Researcher: The surface this minibinder covers is largely helical and rich in aromatic side chains. It belongs to a protein kinase domain-containing protein from Clostridium.

The target sequence is MNNSNSYYSYLYSLTNKEIEKKYKLLGEGISRKVYDLKNGLVLKLAKGQEGYYQNSVEYYVFSKANHKYLKYLCPILCFTPKLIIMKKARPLTKTVKDEYIDIKKIRSEKSALYDLKTLTRDFMLFYEDIISTSSWGELDHKNVLIDYGCTSEHGDLYYNWLFSFYYPFNIGASPSPPSPTPQR

The starting binder is MDKEIENKYREGVKKFKEVGITAEELEHIFKMFNDFMNLHVPDKESKKFLKFMKESKILQKEYLKQYKEDEK

Backbone model:
């Protein structure tokens, strides 16, 4: 457990049903549900093993991205495979109607297209998802990625292979993931 | 060499080759693998983990060599 914050410990103690009762659902994808914590944060709840996967990839990206690319990422404050706590950004879909963003219009850096393609390639992320308008939000007057845990087809093979080695060594992980439990 | 580790590497590399992952991409994959394990494994100094990483690096070198040869 990497926090002494009783608030995060409280959130991790909640069942899925308790989360659904306490917090407003902001969105739902195939693998995760996103809830408003009403304090400037969101909770991304895994729906099953695919959700654990996306949460783990998203946290890995945030943890390992070159610090010069962190400016493109919505910050993760706390992580378990079951739950990500992330800053709440205003969805870009409220102001951009196109299904896909124009990177040059939403970021001012001349290197932005190159930076995002590099980040995507280096972490084997699904580029179509990265340029989706729904993957972006406004935080502190800047547009940042709010959804960066979806992997390319090759990424799926790699990360599943990687996690098969990783889970046996993850003895200090807490809290326990919800059912179904990953195979050890 | 741990048999389970060796089997997982063999099966994984076989699958990477089947879907057309290039040798260059495989080399990047192995670097990412090592970075992830060193960052996220809680007890990085355990004998079990250090042995695993040593064996993994041996297997990575052997499979990358074979993979590059097969591309020629």
């Amino acid at each position: 457990m990497n926090n002494s914050n009783s608030y995060y410990s409280y959130l991790y103690s909640l069942t899925n049903k308790e989360i659904e009762k306490k917090y407003k659902l902001l969105g739902e994808g195939i693998s995760r549900k996103v809830y408003d914590l009403k304090n400037g944060l969101v909770l991304k709840l895994a729906k099953g093993q695919e959700g654990y996967y996306q949460n783990s990839v998203e946290y890995y990206v945030f943890s390992k991205a070159n610090h010069k690319y962190l400016k493109y990422l919505c910050p993760i404050l706390c992580f378990t495979p079951k739950l990500i706590i992330m800053k709440k950004a205003r969805p870009l879909t409220k102001t951009v109607k196109d299904e896909y963003i124009d990177i040059k219009k939403i970021r001012s850096e001349k290197s932005a297209l190159y930076d995002l393609k590099t980040l995507t390639r280096d972490f084997m992320l699904f580029y179509e998802d990265i340029i989706s308008t729904s993957s972006w939000g406004e935080l502190d007057h800047k547009n940042v990625l709010i959804d960066y845990g979806c992997t390319s087809e090759h990424g799926d093979l790699y990360y599943n292979w990687l996690f098969s080695f990783y889970y046996p060594f993850n003895i200090g992980a807490s809290p326990s993931p919800p059912s179904p439990t990953p195979q050890r | 060499m741990d048999k389970e580790i060796e089997n997982k590497y063999r099966e994984g590399v076989k699958k990477f080759k089947e879907v057309g992952i290039t040798a260059e991409e495989l080399e990047h994959i192995f670097k990412m693998f090592n970075d992830f394990m060193n960052l996220h494994v809680p007890d990085k100094e355990s004998k079990k983990f250090l042995k695993f990483m040593k064996e993994s690096k041996i297997l990575q070198k052997e499979y990358l060599k074979q993979y590059k040869e097969d591309e020629k």

How do they meet?

Modeller: The structures and binding effects are all predictions rather than measurements, and may be mistaken. The binder's first helix lies against target Leu157, Trp161 and Phe165. Its second crosses target Tyr158, Leu162 and Tyr166, also reaching Tyr59, Tyr60 and Asp122 to Met124. Its third meets target Phe165 and Phe169.

Researcher: Is complex formation favoured or disfavoured by I5E with F52E?

Modeller: Disfavoured, in the prediction. Binder position 5 only grazes target Phe165 either way. Phe52, in the third helix, rests against target Phe165 and Phe169, whereas glutamate finds no steady partner, and binder Lys48 and Phe49 also lose Phe169. A charge probably suits this aromatic patch poorly. The starting design remains the current lead.

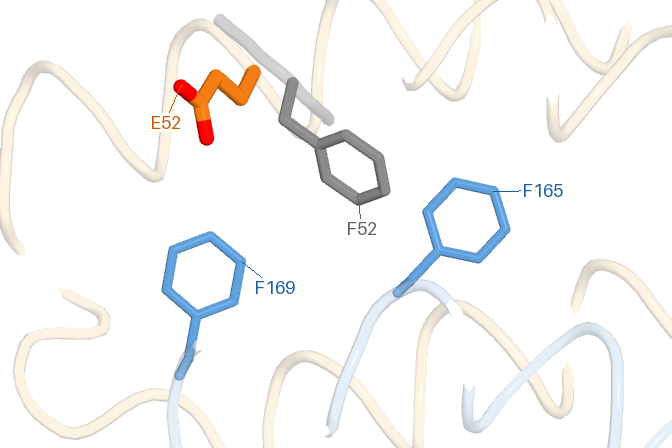
F52E beside target Phe165 and Phe169, with the old side chain gray, the new one orange and target residues blue. Each close-up shows one of several predicted models, with close polar atoms joined by dashes; the discussion ignores those that don't recur across predictions.

Researcher: How would you characterise the outcome of F16Y with D35E?

Modeller: Improved predicted binding, so this candidate becomes the current lead. In the first helix, Tyr16 keeps phenylalanine's contacts with target Leu157, Tyr158 and Trp161. In the second, Asp35 hardly reaches target Tyr60 and Lys64, while the longer glutamate forms a salt bridge with Lys64. That may explain the gain, though neither substitution is tested alone.

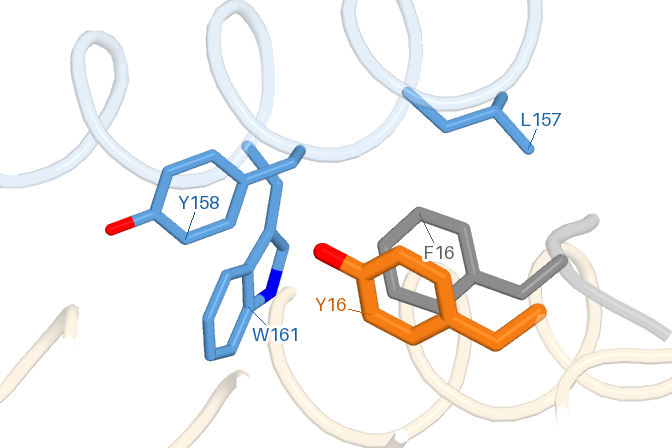
F16Y beside target Leu157, Tyr158 and Trp161.

Researcher: Are I5V, Y16F and K48E together likely to harm binding?

Modeller: No, they are predicted to be beneficial. Binder Val5 still only brushes target Phe165, Phe16 keeps the same partners, and Glu48 largely gives up lysine's contact with target Phe169. Binder His28, Ile29 and Met32 gain contacts along target Asp122 to Met124, while the salt bridge disappears. The contacts single out no cause. The current lead now carries I5V, D35E and K48E.

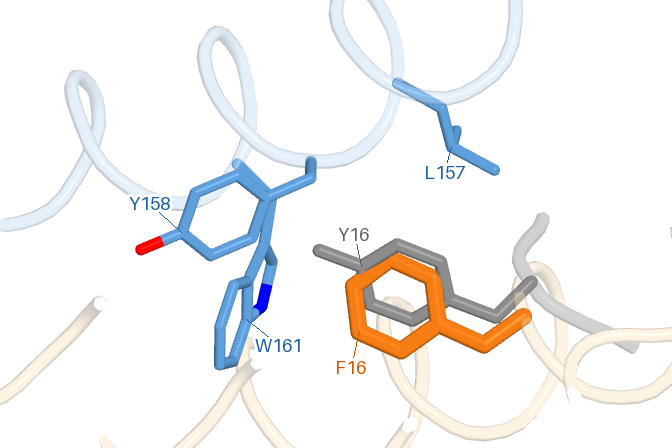
Y16F beside target Leu157, Tyr158 and Trp161.

Researcher: How does F16W with H28V compare with the current lead?

Modeller: It is predicted to underperform by a wide margin. Binder Trp16 keeps target Leu157 and Trp161 but loses Tyr158, perhaps because the larger ring fits poorly. In the second helix, valine drops His28's hydrogen bond to the backbone of target Asp122, and contacts with target Phe123 and Met124 go too. The salt bridge returns without rescuing the candidate.

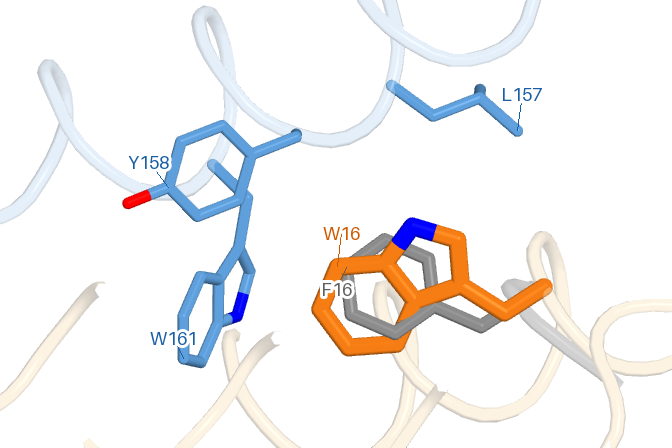
F16W beside target Leu157, Tyr158 and Trp161.

Researcher: Should Y9W, L39F and F52K count as a gain-of-binding combination?

Modeller: No, the predicted loss is large. Trp9, in the first helix, keeps tyrosine's partners, target Trp161 and Phe165. Leu39, in the second, touches target Tyr59, Tyr60 and Ser63, and phenylalanine trades Tyr60 for Lys64. Binder Lys52 keeps target Phe169 and hydrogen bonds to the Pro168 backbone, but loses Phe165. Lost aromatic packing is one plausible cost.

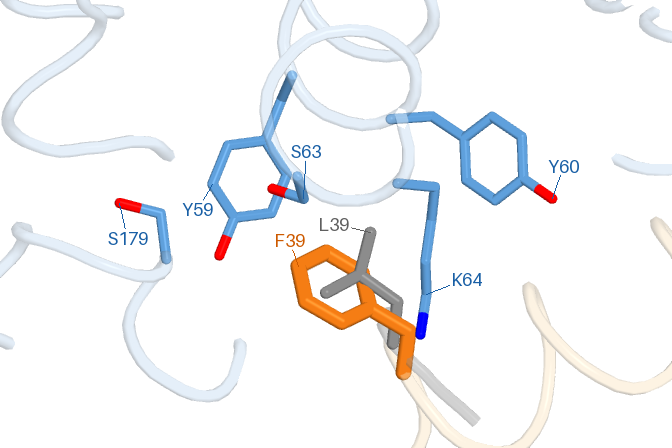
L39F beside target Tyr59, Tyr60, Ser63 and Lys64.

Researcher: Would you expect Y9R with K15E to help the binder engage?

Modeller: No, I expect it to hinder engagement greatly. Binder Arg9 keeps target Phe165 but loses Trp161, while position 15, also in the first helix, touches target Leu157 with either charge. Removing the ring beside Trp161 seems the likelier cause, although the charge reversal could contribute.

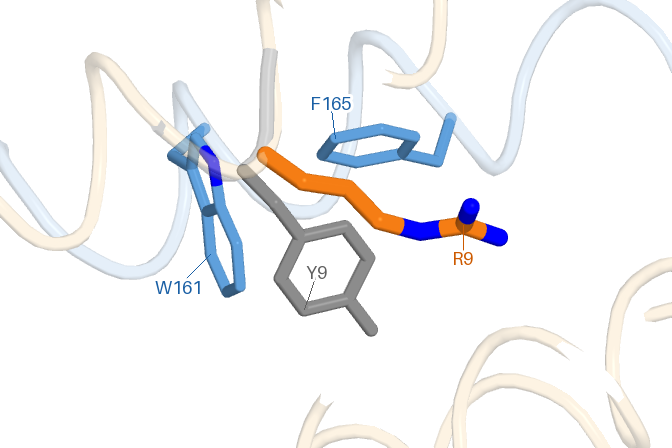
Y9R beside target Trp161 and Phe165.

Researcher: Do I29V and L39Q favour or disfavour the complex?

Modeller: They disfavour it, as modelled. Shortening Ile29 in the second helix keeps target Tyr158 but loses Met124. Binder Gln39 leaves target Tyr59, Tyr60 and Ser63 and merely skims Lys64. Both substitutions remove nonpolar surface, which probably outweighs the polar contacts gained elsewhere.

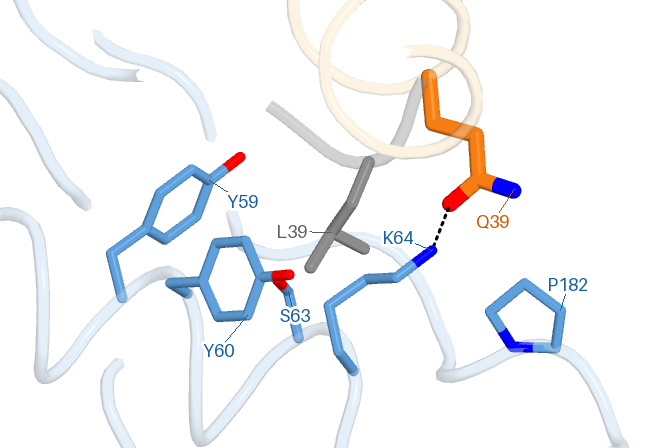
L39Q beside target Tyr59, Tyr60, Ser63 and Lys64.

Researcher: Characterise the outcome of G12L, V19N and F33V.

Modeller: Severely impaired binding is predicted. In the first helix, Leu12 reaches target Trp161, which glycine scarcely touches, while Asn19 keeps target His154 but loses Leu157. Phe33, in the second helix, lies against target Trp161, Leu162 and Phe165; valine loses Phe165 and the backbone hydrogen bond to target Tyr158. Binder Phe16 and Phe30 also lose Trp161, suggesting a disturbed aromatic cluster.

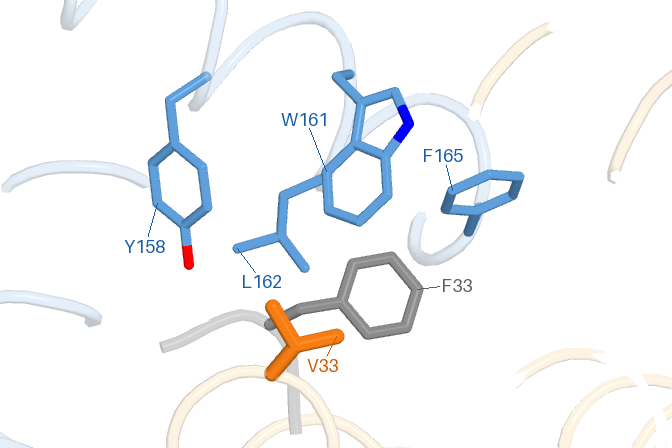
F33V beside target Tyr158, Trp161, Leu162 and Phe165.

Researcher: Is G12Q with H28R likely to be harmful?

Modeller: Yes, the prediction is weaker binding. Binder Arg28 preserves the hydrogen bond to target Asp122. Binder Gln12 adds one to the backbone of target Leu157 and leans on Trp161, but binder Phe16 loses that tryptophan, and Lys8 loses its bond to target Ser164. As with leucine, a side chain at position 12 may crowd its neighbours.

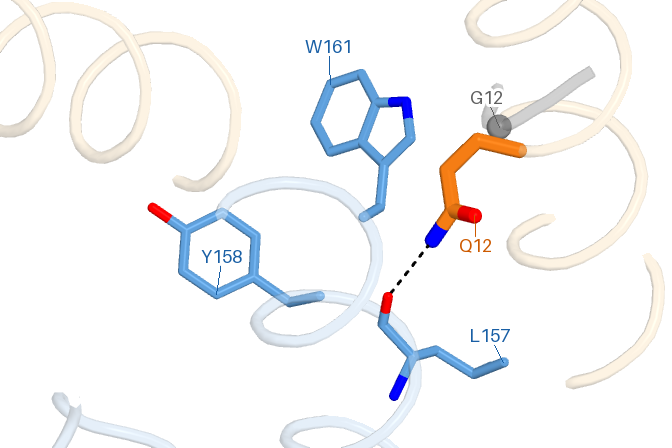
G12Q beside target Leu157, Tyr158 and Trp161.

Researcher: Evaluate F52Y alone against the current lead.

Modeller: It falls far short in predicted binding. Binder Tyr52 touches target Phe165 and Phe169 just as phenylalanine does, so the contacts do not explain this. The added hydroxyl may be costly to bury in nonpolar surroundings.

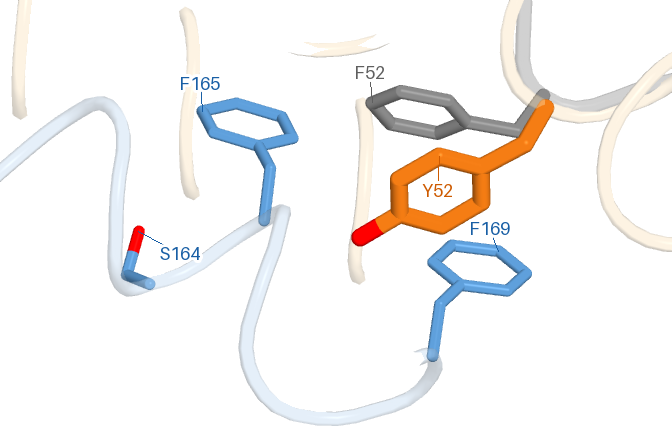
F52Y beside target Ser164, Phe165 and Phe169.

Researcher: Should H40L be considered a gain-of-binding substitution?

Modeller: Yes, it gains predicted binding and joins the current lead. At the end of the second helix, His40 sits among target Ser56, Tyr59, Phe79 and Tyr166. Leucine keeps these neighbours while giving up a hydrogen bond to the Ser56 backbone. Binder Leu39 also gains target Lys64, and Pro42 regains target Asn170. This mostly aromatic pocket seems to value a nonpolar fit above that bond.

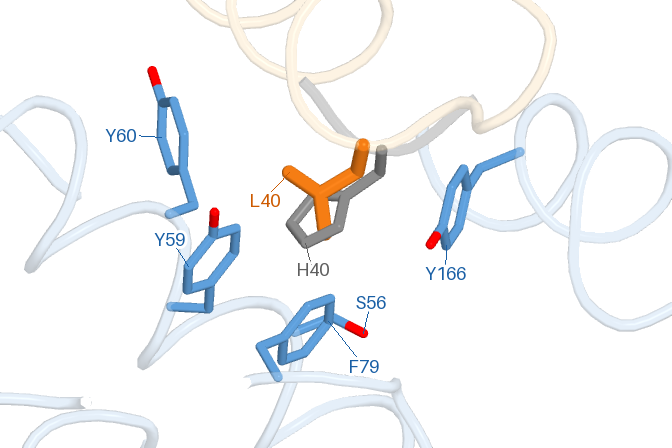
H40L beside target Ser56, Tyr59, Phe79 and Tyr166.

Researcher: Would you expect H28R, L39V and L40I to help engagement?

Modeller: No, they are expected to hinder it. Binder Arg28 has no stable partner this time, Val39 loses target Ser63, and Ile40 loses target Tyr59 and Tyr166. Valine and isoleucine branch nearer the backbone than leucine, so shape may matter here as well as hydrophobicity.

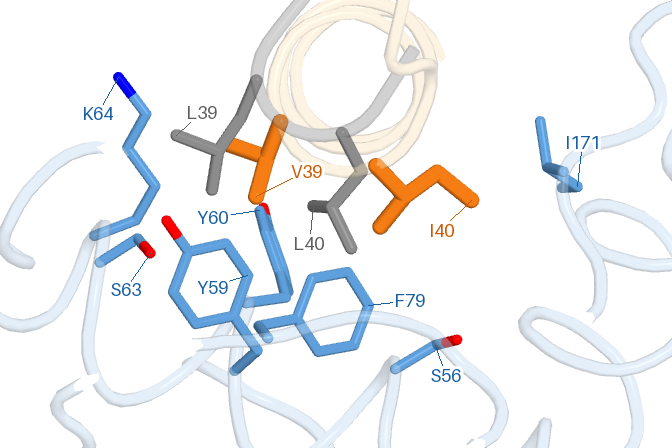
L40I and L39V beside target Ser56, Tyr59, Tyr60, Ser63, Lys64 and Phe79.

Researcher: Is complex formation favoured or disfavoured by M37K?

Modeller: Strongly disfavoured, by prediction. Met37, in the second helix, nestles among target Leu162, Phe165, Tyr166 and Phe169. Lysine retains only Tyr166, with a backbone hydrogen bond, and binder Phe36, Leu40 and Phe49 lose contacts too. This lone substitution suggests that the hydrophobic site tolerates a charge poorly.

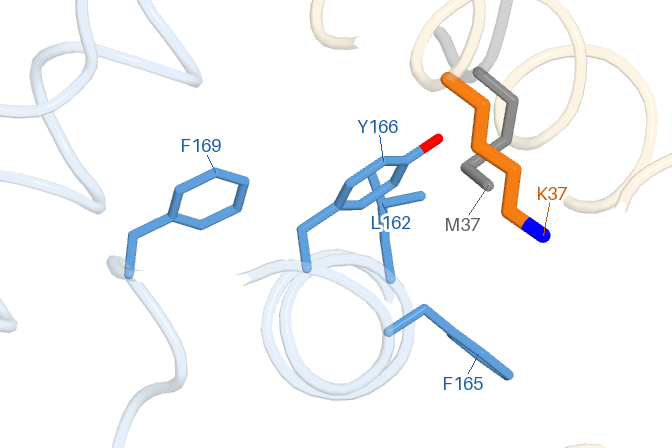
M37K beside target Leu162, Phe165, Tyr166 and Phe169.

Researcher: What is the binding outcome of K15G?

Modeller: Predicted binding is about unchanged, and the current lead keeps Lys15. That lysine lies against target Leu157, which glycine hardly reaches, so the contact appears to contribute little.

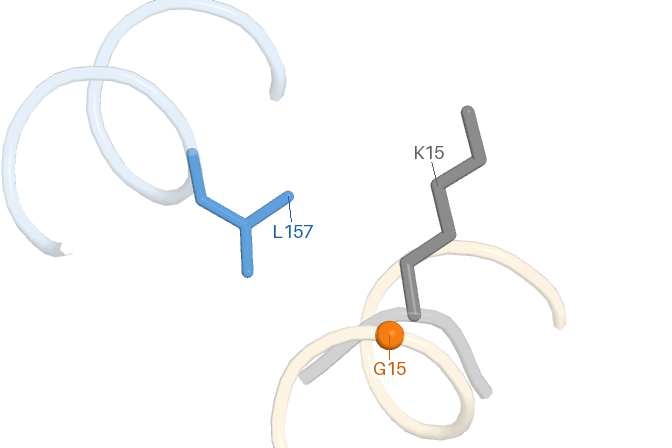
K15G beside target Leu157.

Researcher: Are I29L, F36V and F52Y likely to harm binding?

Modeller: Yes, they are predicted to weaken it. Binder Leu29 keeps target Met124 and Tyr158, adding a backbone hydrogen bond to the latter. Phe36, in the second helix, spans target Ser56, Tyr60, Leu162, Phe163 and Tyr166, but valine reaches only Tyr60 and Leu162. Binder Tyr52 loses target Phe165. Reduced packing probably hurts, though it is unclear why the drop is milder than with F52Y alone.

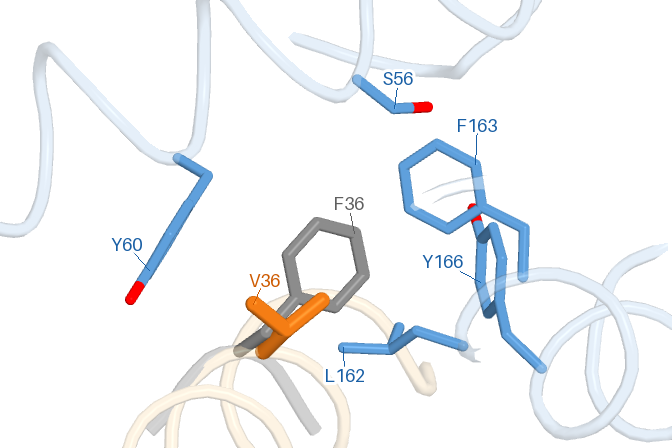
F36V beside target Ser56, Tyr60, Leu162, Phe163 and Tyr166.

Researcher: How does a candidate with I29P, F36A and E48Q compare with the current lead?

Modeller: It is modelled to underperform badly. Binder Ala36 holds only target Tyr60 and Leu162, probably leaving a gap. Binder Pro29 loses target Met124 and may distort the second helix, since proline cannot donate a backbone hydrogen bond. Binder position 48 stays at the fringe of target Phe169.

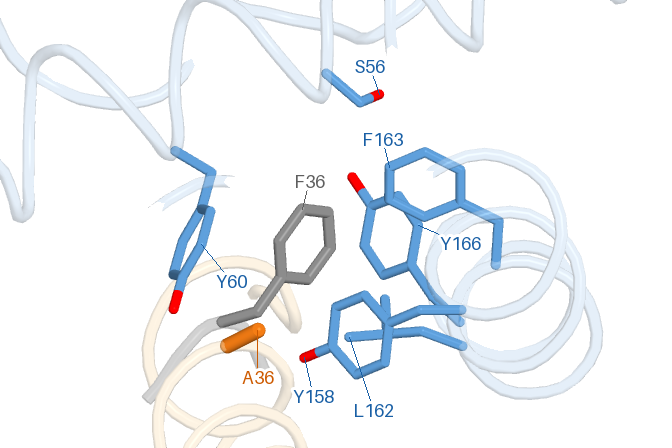
F36A beside target Ser56, Tyr60, Leu162, Phe163 and Tyr166.

Researcher: Do K8H, Y9W and L39F make a gain-of-binding candidate?

Modeller: No, predicted binding falls sharply. In the first helix, His8 keeps target Trp161 and Phe165 but loses lysine's hydrogen bond to the Ser164 backbone. Binder Trp9 retains its partners, and Phe39 again loses target Tyr60. Both candidates pairing Y9W with L39F fare much worse, which casts suspicion on the added bulk without separating the two.

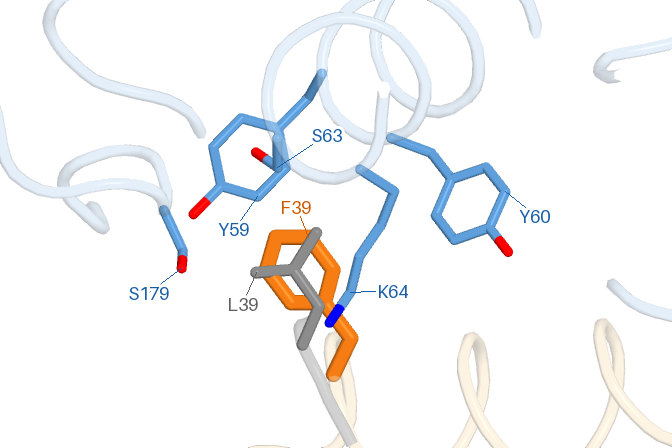
L39F beside target Tyr59, Tyr60, Ser63 and Lys64.

Researcher: Which design comes out best overall?

Modeller: The one carrying I5V, D35E, H40L and K48E. It is predicted to bind far better than the start, with a confidently modelled interface.

Its sequence is MDKEVENKYREGVKKFKEVGITAEELEHIFKMFNEFMNLLVPDKESKEFLKFMKESKILQKEYLKQYKEDEK

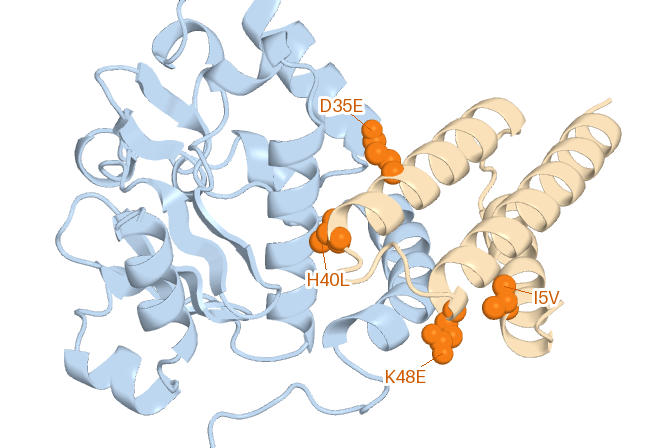
The whole final complex, with the target pale blue, the binder pale orange and side chains that differ from the start as orange spheres.

Researcher: What does this target want from a binder?

Modeller: The predictions favour closely fitted nonpolar side chains. Single substitutions give the clearest evidence: methionine over lysine at binder position 37, leucine over histidine at 40, and phenylalanine over tyrosine at 52. Together these cover target Tyr59, Phe79, Leu162, Phe165, Tyr166 and Phe169.

Combined substitutions suggest, less firmly, keeping the binder's aromatic Tyr9, Phe16, Phe33 and Phe36, its aliphatic Ile29 and Leu39, and its small Gly12, with Lys8 and His28 bonding to the target backbone. Binder Glu35 ends up hydrogen bonded to target Tyr60, so its salt bridge seems optional, as does the Lys15 side chain. The predictions favour avoiding charges in the hydrophobic patch, smaller replacements for the central rings, and extra bulk where a side chain already fits.